The target is a DUF2288 domain-containing protein from Cyanophyceae.

Target sequence: MSQDLKQELTDMLAPADWAWISPHANRGAVVVVDPQLDLVEVGMAIATDNTAAVNHWIAEALITKPSPLQLEVWDQAAKKQFQSLIVQPFVLVQEAPVHEN

Starting minibinder sequence: NPYEYMRLYRLYRRGELPRSERRRLIRRHVVSRRISRRLDGTPSADDGLDVDAIVDALSDAEREAILERVFPDAVPNFELFQLMRRRARR

Backbone model:
């Protein structure tokens, strides 16, 4: 049962440009997920109402709403790539790990 | 699942959404609002209360108001999903 949900969410992952995400951040739907977390695991916790996991990540600032400064920075880089996963009503985004460093 | 919300929206508009599905969507809205408030740093005293108790205490008018918000809030997210999916198809 939970493995079926995990596969379903994994199939729904997709890359998105900041330009696509920005309007949804402006309406407050975007949740930023720290790169150390697995985006699908976060989506599963939200979808199954795993309050303990979600509250823990919020307390550790591992999932956050975009800050105004962050939005300003990303607005200057409209082609910046994110992995995205929609778990209604949230748009979960995680910076793509494609750094040339 | 973005497709599921759109299917449920179609049923809702026709007056065909089963009561159990209405409750499930309302409950998810209550939970989602708690998450959003906590992310915003504006938690409510109600955030410690049992979610099912909150849902059971809602009036018919309050339940309908929530449903009227759930689906329009889901549409922009579905449009983003469709855009993402179009690029991912190769």
């Amino acid at each position: 049962m939970s493995q079926d949900l995990k596969q379903e969410l994994t199939d729904m992952l997709a890359p998105a440009d900041w330009a696509w995400i920005s309007p949804h951040a402006n309406r407050g739907a975007v949740v930023v997920v720290d790169p150390q977390l697995d985006l699908v695991e976060v989506g599963m916790a939200i979808a199954t109402d795993n309050t303990a996991a979600v509250n823990h990540w919020i307390a550790e600032a591992l999932i956050t709403k975009p800050s105004p400064l962050q939005l300003e920075v990303w607005d200057q880089a409209a082609k910046k790539q994110f992995q995205s996963l929609i778990v209604q009503p949230f748009v979960l985004v995680q910076e793509a790990p494609v750094h040339e460093n | 699942n973005p497709y599921e919300y759109m299917r449920l929206y179609r049923l809702y508009r026709r007056g065909e959404l089963p009561r159990s599905e209405r409750r499930r969507l309302i409950r998810r809205h209550v939970v989602s609002r708690r998450i959003s408030r906590r992310l915003d740093g504006t938690p409510s005293a109600d955030d410690g209360l049992d979610v099912d108790a909150i849902v059971d205490a809602l009036s018919d008018a309050e339940r309908e108001a929530i449903l009227e918000r759930v689906f329009p809030d889901a549409v922009p997210n579905f449009e983003l999903f469709q855009l993402m999916r179009r690029r991912a198809r190769r």

All structures and binding effects described here are computed predictions that await experimental testing.

## Variant 1

Tyr3His and Ala74Gly alter the starting binder where Tyr3 rests against target Met12 and the Ala74 backbone hydrogen-bonds to target Gln88. The pair is predicted to weaken binding, so the starting design remains the incumbent. Neither new residue holds a steady contact, and the binder shifts, losing its contacts with target Arg27. A smaller ring and a more flexible backbone may both contribute.

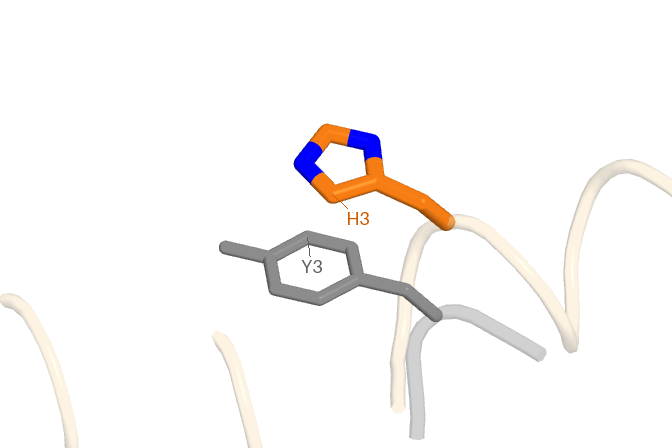
Tyr3His, with the old binder overlaid on the new pose, shows the old side chain in gray and the new in orange; target residues, otherwise blue, are too distant to appear. In every panel, a dashed line is a polar contact in that particular model; the text follows the consensus of the predictions, so the two can differ.

## Variant 2

Arg38Tyr and Leu39Glu change helix 2. Arg38 lies against target Asn55 and Ile58, while Leu39 nestles among target Val31, Ile58, Ile63, Thr64 and Lys65. Binding is predicted to weaken sharply. The binder cannot be placed reliably, plausibly because a carboxylate is costly to bury in the leucine's largely nonpolar pocket.

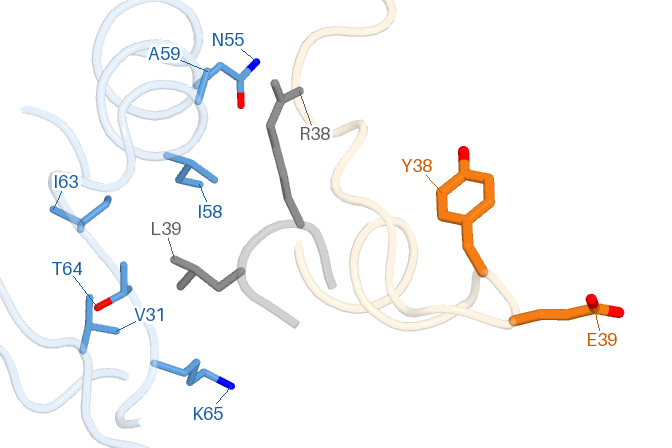
Leu39Glu and Arg38Tyr are overlaid on the earlier pose, beside target Val31, Asn55, Ile58, Ile63 and Lys65.

## Variant 3

Tyr5Trp and Phe81Tyr exchange aromatic residues, the first touching target Gln88 and the second target Met12 and Ile86. Predicted binding is essentially unchanged, and the incumbent stays. Both new rings keep the same partners, suggesting some tolerance for different aromatic side chains.

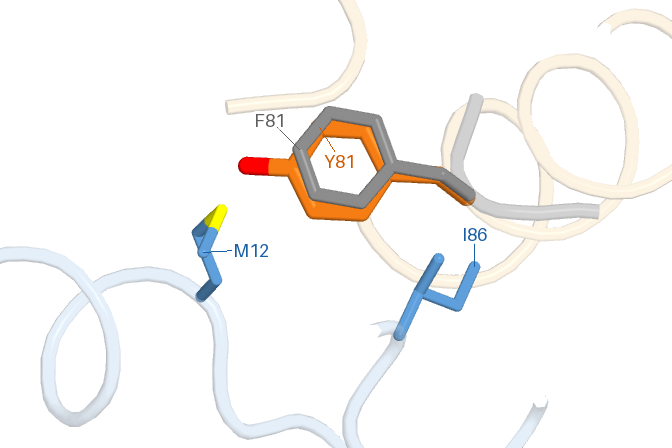
Phe81Tyr is shown with target Met12 and Ile86.

## Variant 4

Leu39His replaces the leucine in the pocket around target Val31 and Ile58, and Leu83Met replaces one resting on target Trp20. This variant is predicted to weaken binding severely. Again no reliable pose emerges, and a polar ring in the pocket is the likelier cause, although the replacements are not tested separately.

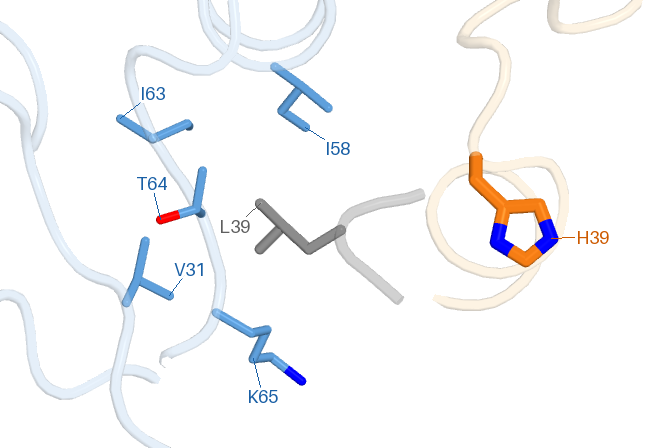
Leu39His is overlaid on the earlier pose, among target Val31, Ile58, Ile63, Thr64 and Lys65.

## Variant 5

Arg28His accompanies Leu83Arg. Arg28 forms a salt bridge with target Asp49 and a hydrogen bond to the backbone of target Ile46, while Leu83 contacts target Trp20. Together the replacements are predicted to strengthen binding, and the variant becomes the incumbent. His28 fits against target Ile46 and Asp49, hydrogen-bonding to the latter and to the backbone of target Gln88, and Arg83 retains the tryptophan contact. The compact imidazole may help by linking two target loops.

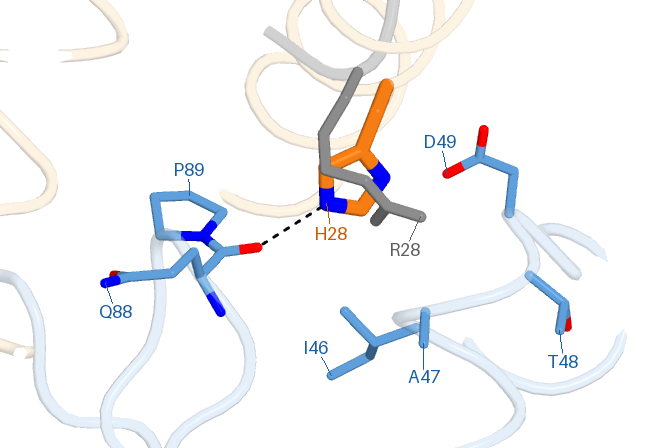
Arg28His is shown with target Ile46, Asp49, Gln88 and their neighbors.

## Variant 6

Ile35Thr and Arg38Tyr affect an isoleucine touching target Val54 and Phe90 and an arginine touching target Asn55 and Ile58. The prediction is weaker binding. Tyr38 keeps both partners, but Thr35 reaches only Phe90, so reduced hydrophobic contact is a likely cause. Because Tyr38 permits a defined pose here, Glu39 looks the more disruptive replacement in variant 2.

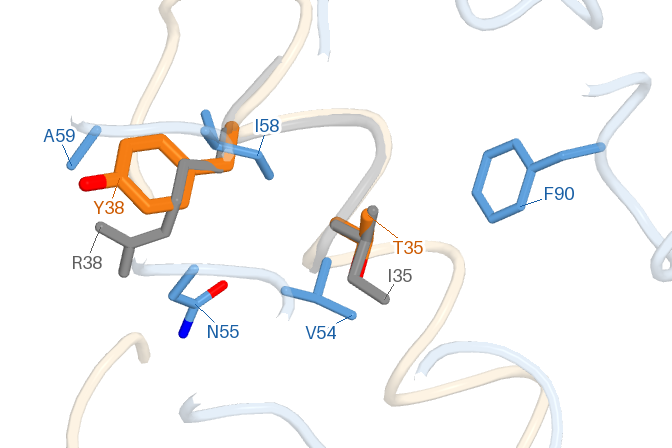
Arg38Tyr and Ile35Thr appear beside target Val54, Asn55, Ile58 and Phe90.

## Variant 7

Ala74Leu enlarges a residue that touches target Gln88 and donates or accepts a backbone hydrogen bond there, while Arg83Met replaces the arginine on target Trp20. These changes are predicted to weaken binding. Both positions keep their contacts, but binder Asn77 loses target Val91. The leucine may nudge helix 4, though the contacts explain little.

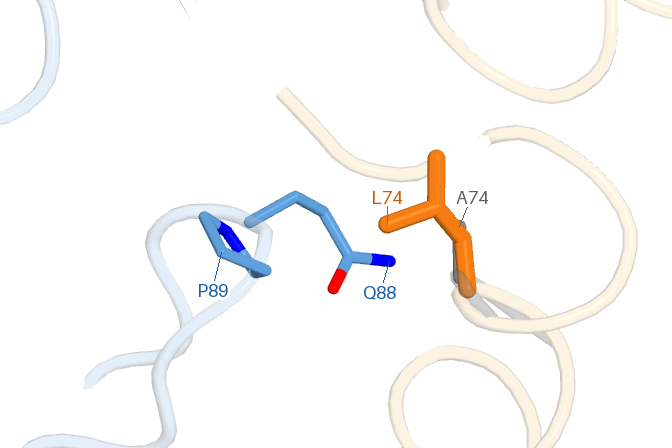
Ala74Leu is shown with target Gln88 and Pro89.

## Variant 8

Tyr5Leu removes a ring from target Gln88, and Ser32Tyr introduces one where serine meets target Pro89 and Phe90. A large loss of binding is predicted. Tyr32 additionally reaches target Ile46 and Gln88, but Leu5 has no steady partner, and the shifted binder loses its N-terminal contacts with target Glu8 and Ile86. The bulky ring may displace the binder just as the loss of Tyr5 loosens helix 1.

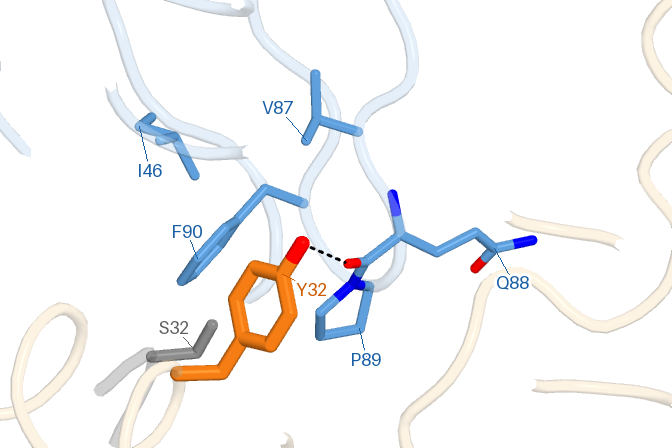
Ser32Tyr appears with target Ile46, Gln88, Pro89 and Phe90.

## Variant 9

Phe78His and Phe81His replace two helix 4 rings, of which the first only grazes target Gln88 and the second contacts target Met12. The variant is predicted to strengthen binding and takes over as incumbent. His78 remains peripheral, while His81 touches target Met12 and Ile86. The smaller rings may fit better, but phenylalanine reaches both partners in the starting design, so contacts alone do not explain the gain.

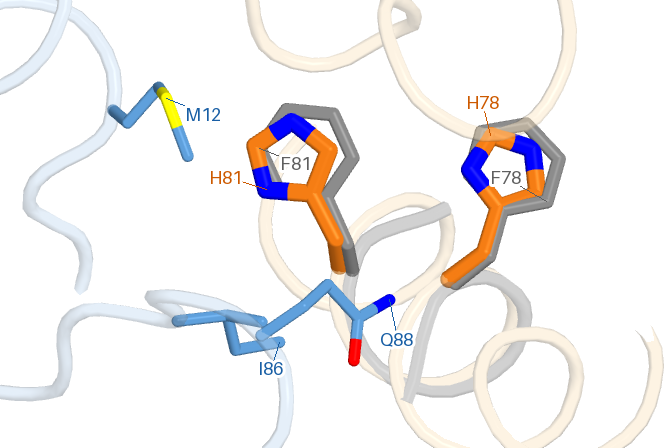
Phe81His and Phe78His are shown with target Met12, Ile86 and Gln88.

## Variant 10

Asn1Gln lengthens a residue hydrogen-bonded to target Glu8, and Ala88Leu enlarges one with no steady partner. Predicted binding hardly moves, and neither replacement is kept. Leu88 reaches target Pro15, while Gln1 loses the hydrogen bond and binder Asn77 loses some of its contacts. Gains and losses may cancel.

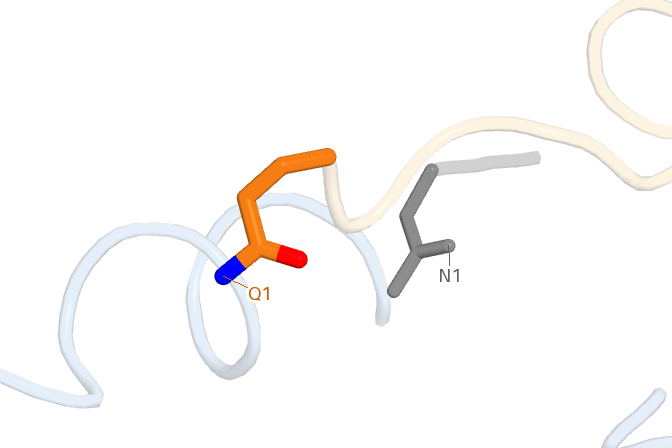
Asn1Gln is shown with the old binder overlaid on the new pose and no target residue near enough to draw.

## Variant 11

Pro76His and Leu80Tyr replace a proline against target Arg27 and a leucine surrounded by target Trp20, His24, Ile86 and Val91. They are predicted to weaken binding greatly. His76 makes no lasting contact, and Tyr80 hydrogen-bonds to the backbone of target Trp20 but loses Ile86 and Val91. Binder Ala74 and Asn77 also lose hydrogen bonds, suggesting that the larger residues unseat helix 4.

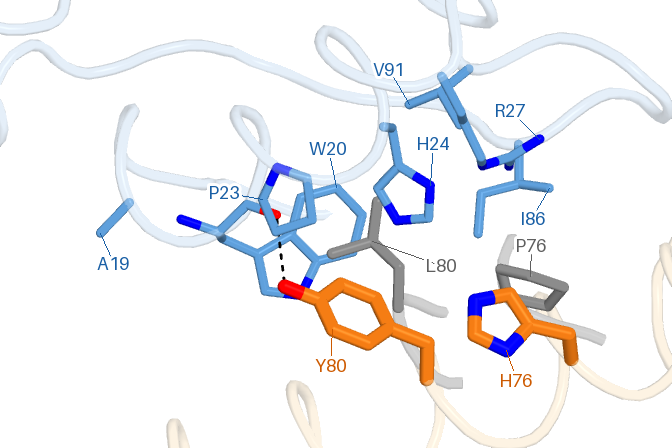
Leu80Tyr and Pro76His appear with target Trp20, His24, Arg27, Ile86 and Val91.

## Variant 12

Pro2Leu is paired with Asn77Ile. Pro2 touches target Met12, whereas Asn77 hydrogen-bonds to target Arg27, Gln88 and the Pro89 backbone and lies against target Ile86 and Val91. Binding is predicted to weaken. Leu2 keeps its partner, but Ile77 has no steady contact and the pose shifts, probably because a hydrocarbon side chain cannot sustain the asparagine's hydrogen bonds.

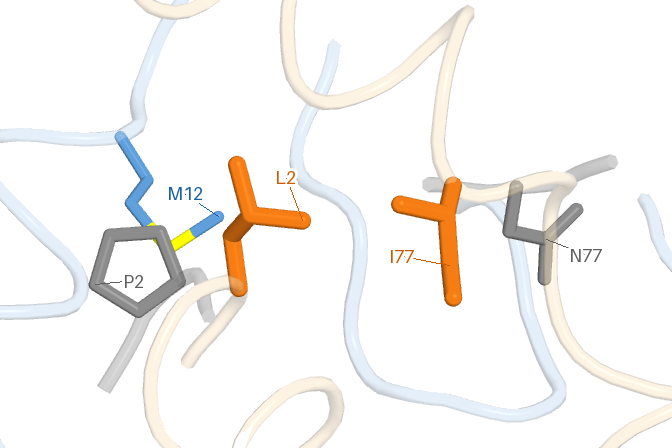
Asn77Ile and Pro2Leu are shown with target Met12, the old binder overlaid on the new pose.

## Variant 13

Leu80Trp enlarges the residue among target Trp20, His24, Ile86 and Val91, while His81Val shortens the one on target Met12 and Ile86. The combination is predicted to weaken binding. Trp80 extends to target Ala16, Ile21 and Ser84, yet Val81 loses Met12, and binder Asn77 loses its hydrogen bond to target Pro89. The indole's wider reach may come at the expense of neighboring interactions.

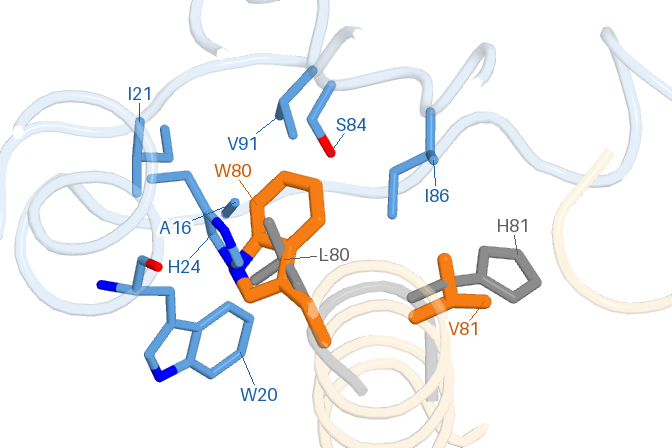
Leu80Trp and His81Val appear with target Ala16, Trp20, Ile21, His24, Ser84, Ile86 and Val91.

## Variant 14

Asp46Arg reverses the charge of a binder loop residue with no steady target contact, and Pro76Ala replaces the proline on target Arg27. Stronger binding is predicted, making this the incumbent. Arg46 finds no partner and Ala76 only brushes target His24 and Arg27, but binder Asp73 gains a salt bridge to that arginine. Removing the proline may let helix 4 adjust to form this pair, although a longer-range charge effect is also possible.

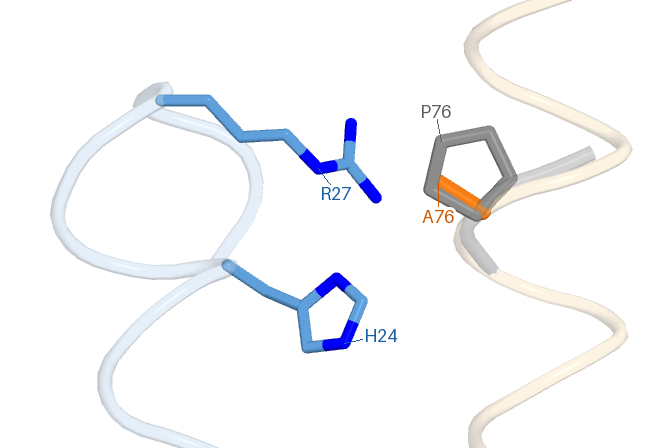
Pro76Ala is shown with target His24 and Arg27.

## Variant 15

Leu80Phe and Arg83Tyr replace two residues on target Trp20, the leucine also touching target His24, Ile86 and Val91. These replacements are predicted to weaken binding. Both rings keep those partners and Phe80 adds target Ala16, but binder Met84 loses target Ser84. As with tyrosine and tryptophan, a ring may be too bulky at position 80, though each is tested alongside another replacement.

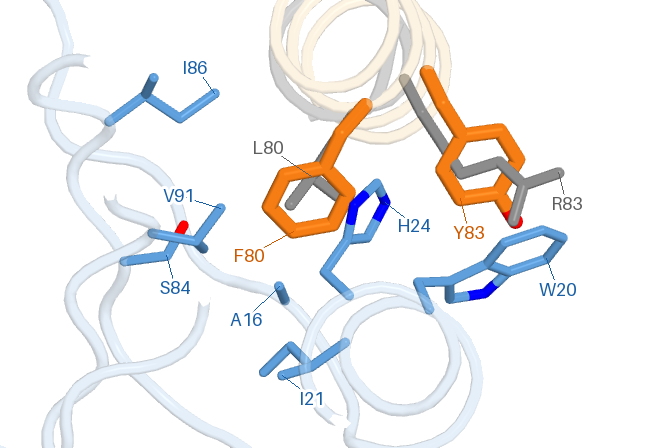
Leu80Phe and Arg83Tyr appear with target Ala16, Trp20, His24, Ser84, Ile86 and Val91.

## Variant 16

Pro2Ala trims a residue now touching target Met12 and Ile86, and Leu39Gly removes the side chain from the pocket around target Val31, Ile58 and Ile63. Predicted binding falls steeply. No dependable pose is found, presumably because glycine leaves the pocket empty and may destabilize helix 2.

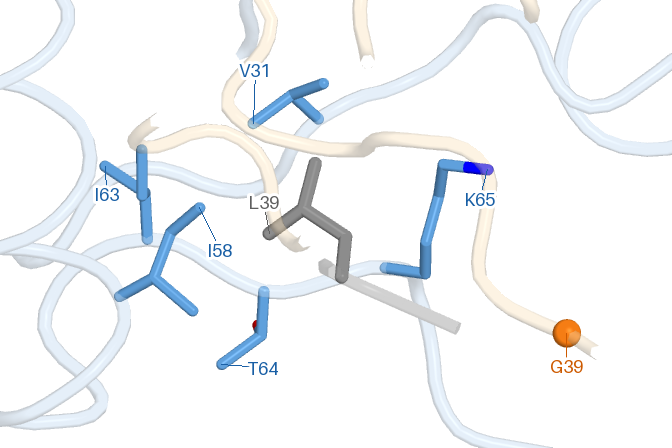
Leu39Gly is overlaid on the earlier pose, among target Val31, Ile58, Ile63, Thr64 and Lys65.

## Variant 17

Arg46Ala changes the unengaged loop residue, and Arg83Leu restores leucine where arginine lies on target Trp20. The pair is predicted to leave binding about the same, so the incumbent stands. Ala46 makes no steady contact and Leu83 keeps the tryptophan. Neither arginine appears essential, which points to His28 as the likelier source of the gain in variant 5.

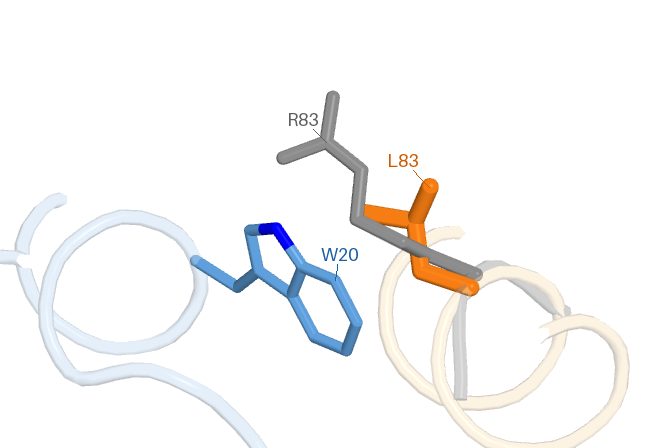
Arg83Leu is shown with target Trp20.

## The resulting design

The best design is variant 14, which carries Arg28His, Asp46Arg, Pro76Ala, Phe78His, Phe81His and Leu83Arg. Its interface is modelled with confidence, and it is predicted to bind much more strongly than the starting design.

Final sequence: NPYEYMRLYRLYRRGELPRSERRRLIRHHVVSRRISRRLDGTPSARDGLDVDAIVDALSDAEREAILERVFPDAVANHELHQRMRRRARR

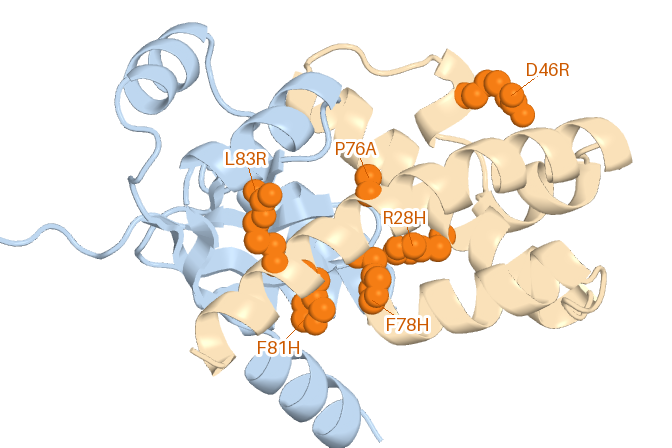
The final complex shows the target in pale blue and the binder in pale orange, with side chains that differ from the start as orange spheres.

On binder helix 2, the predictions favor leucine at 39 in the pocket around target Val31, Ile58 and Ile63, since every variant replacing it loses a reliable pose. They also favor a hydrophobic isoleucine at 35, a small residue at 32, and histidine at 28 linking target Asp49 and Gln88.

On helix 4, they favor asparagine at 77 for hydrogen bonds to target Arg27, Gln88 and Pro89, and leucine at 80 beside target Trp20. The preferred design also has alanine at 74 and 76, histidine at 78 and 81, and Asp73 paired with target Arg27, while position 83 appears to accept arginine or leucine.

Because the replacements come in pairs, these individual preferences remain inferences. The predictions argue against polar residues or glycine at binder position 39, aromatic bulk at 32 or 80, and a nonpolar residue at 77. They favor side chains that fit and preserve neighboring hydrogen bonds over those that merely touch more of the target.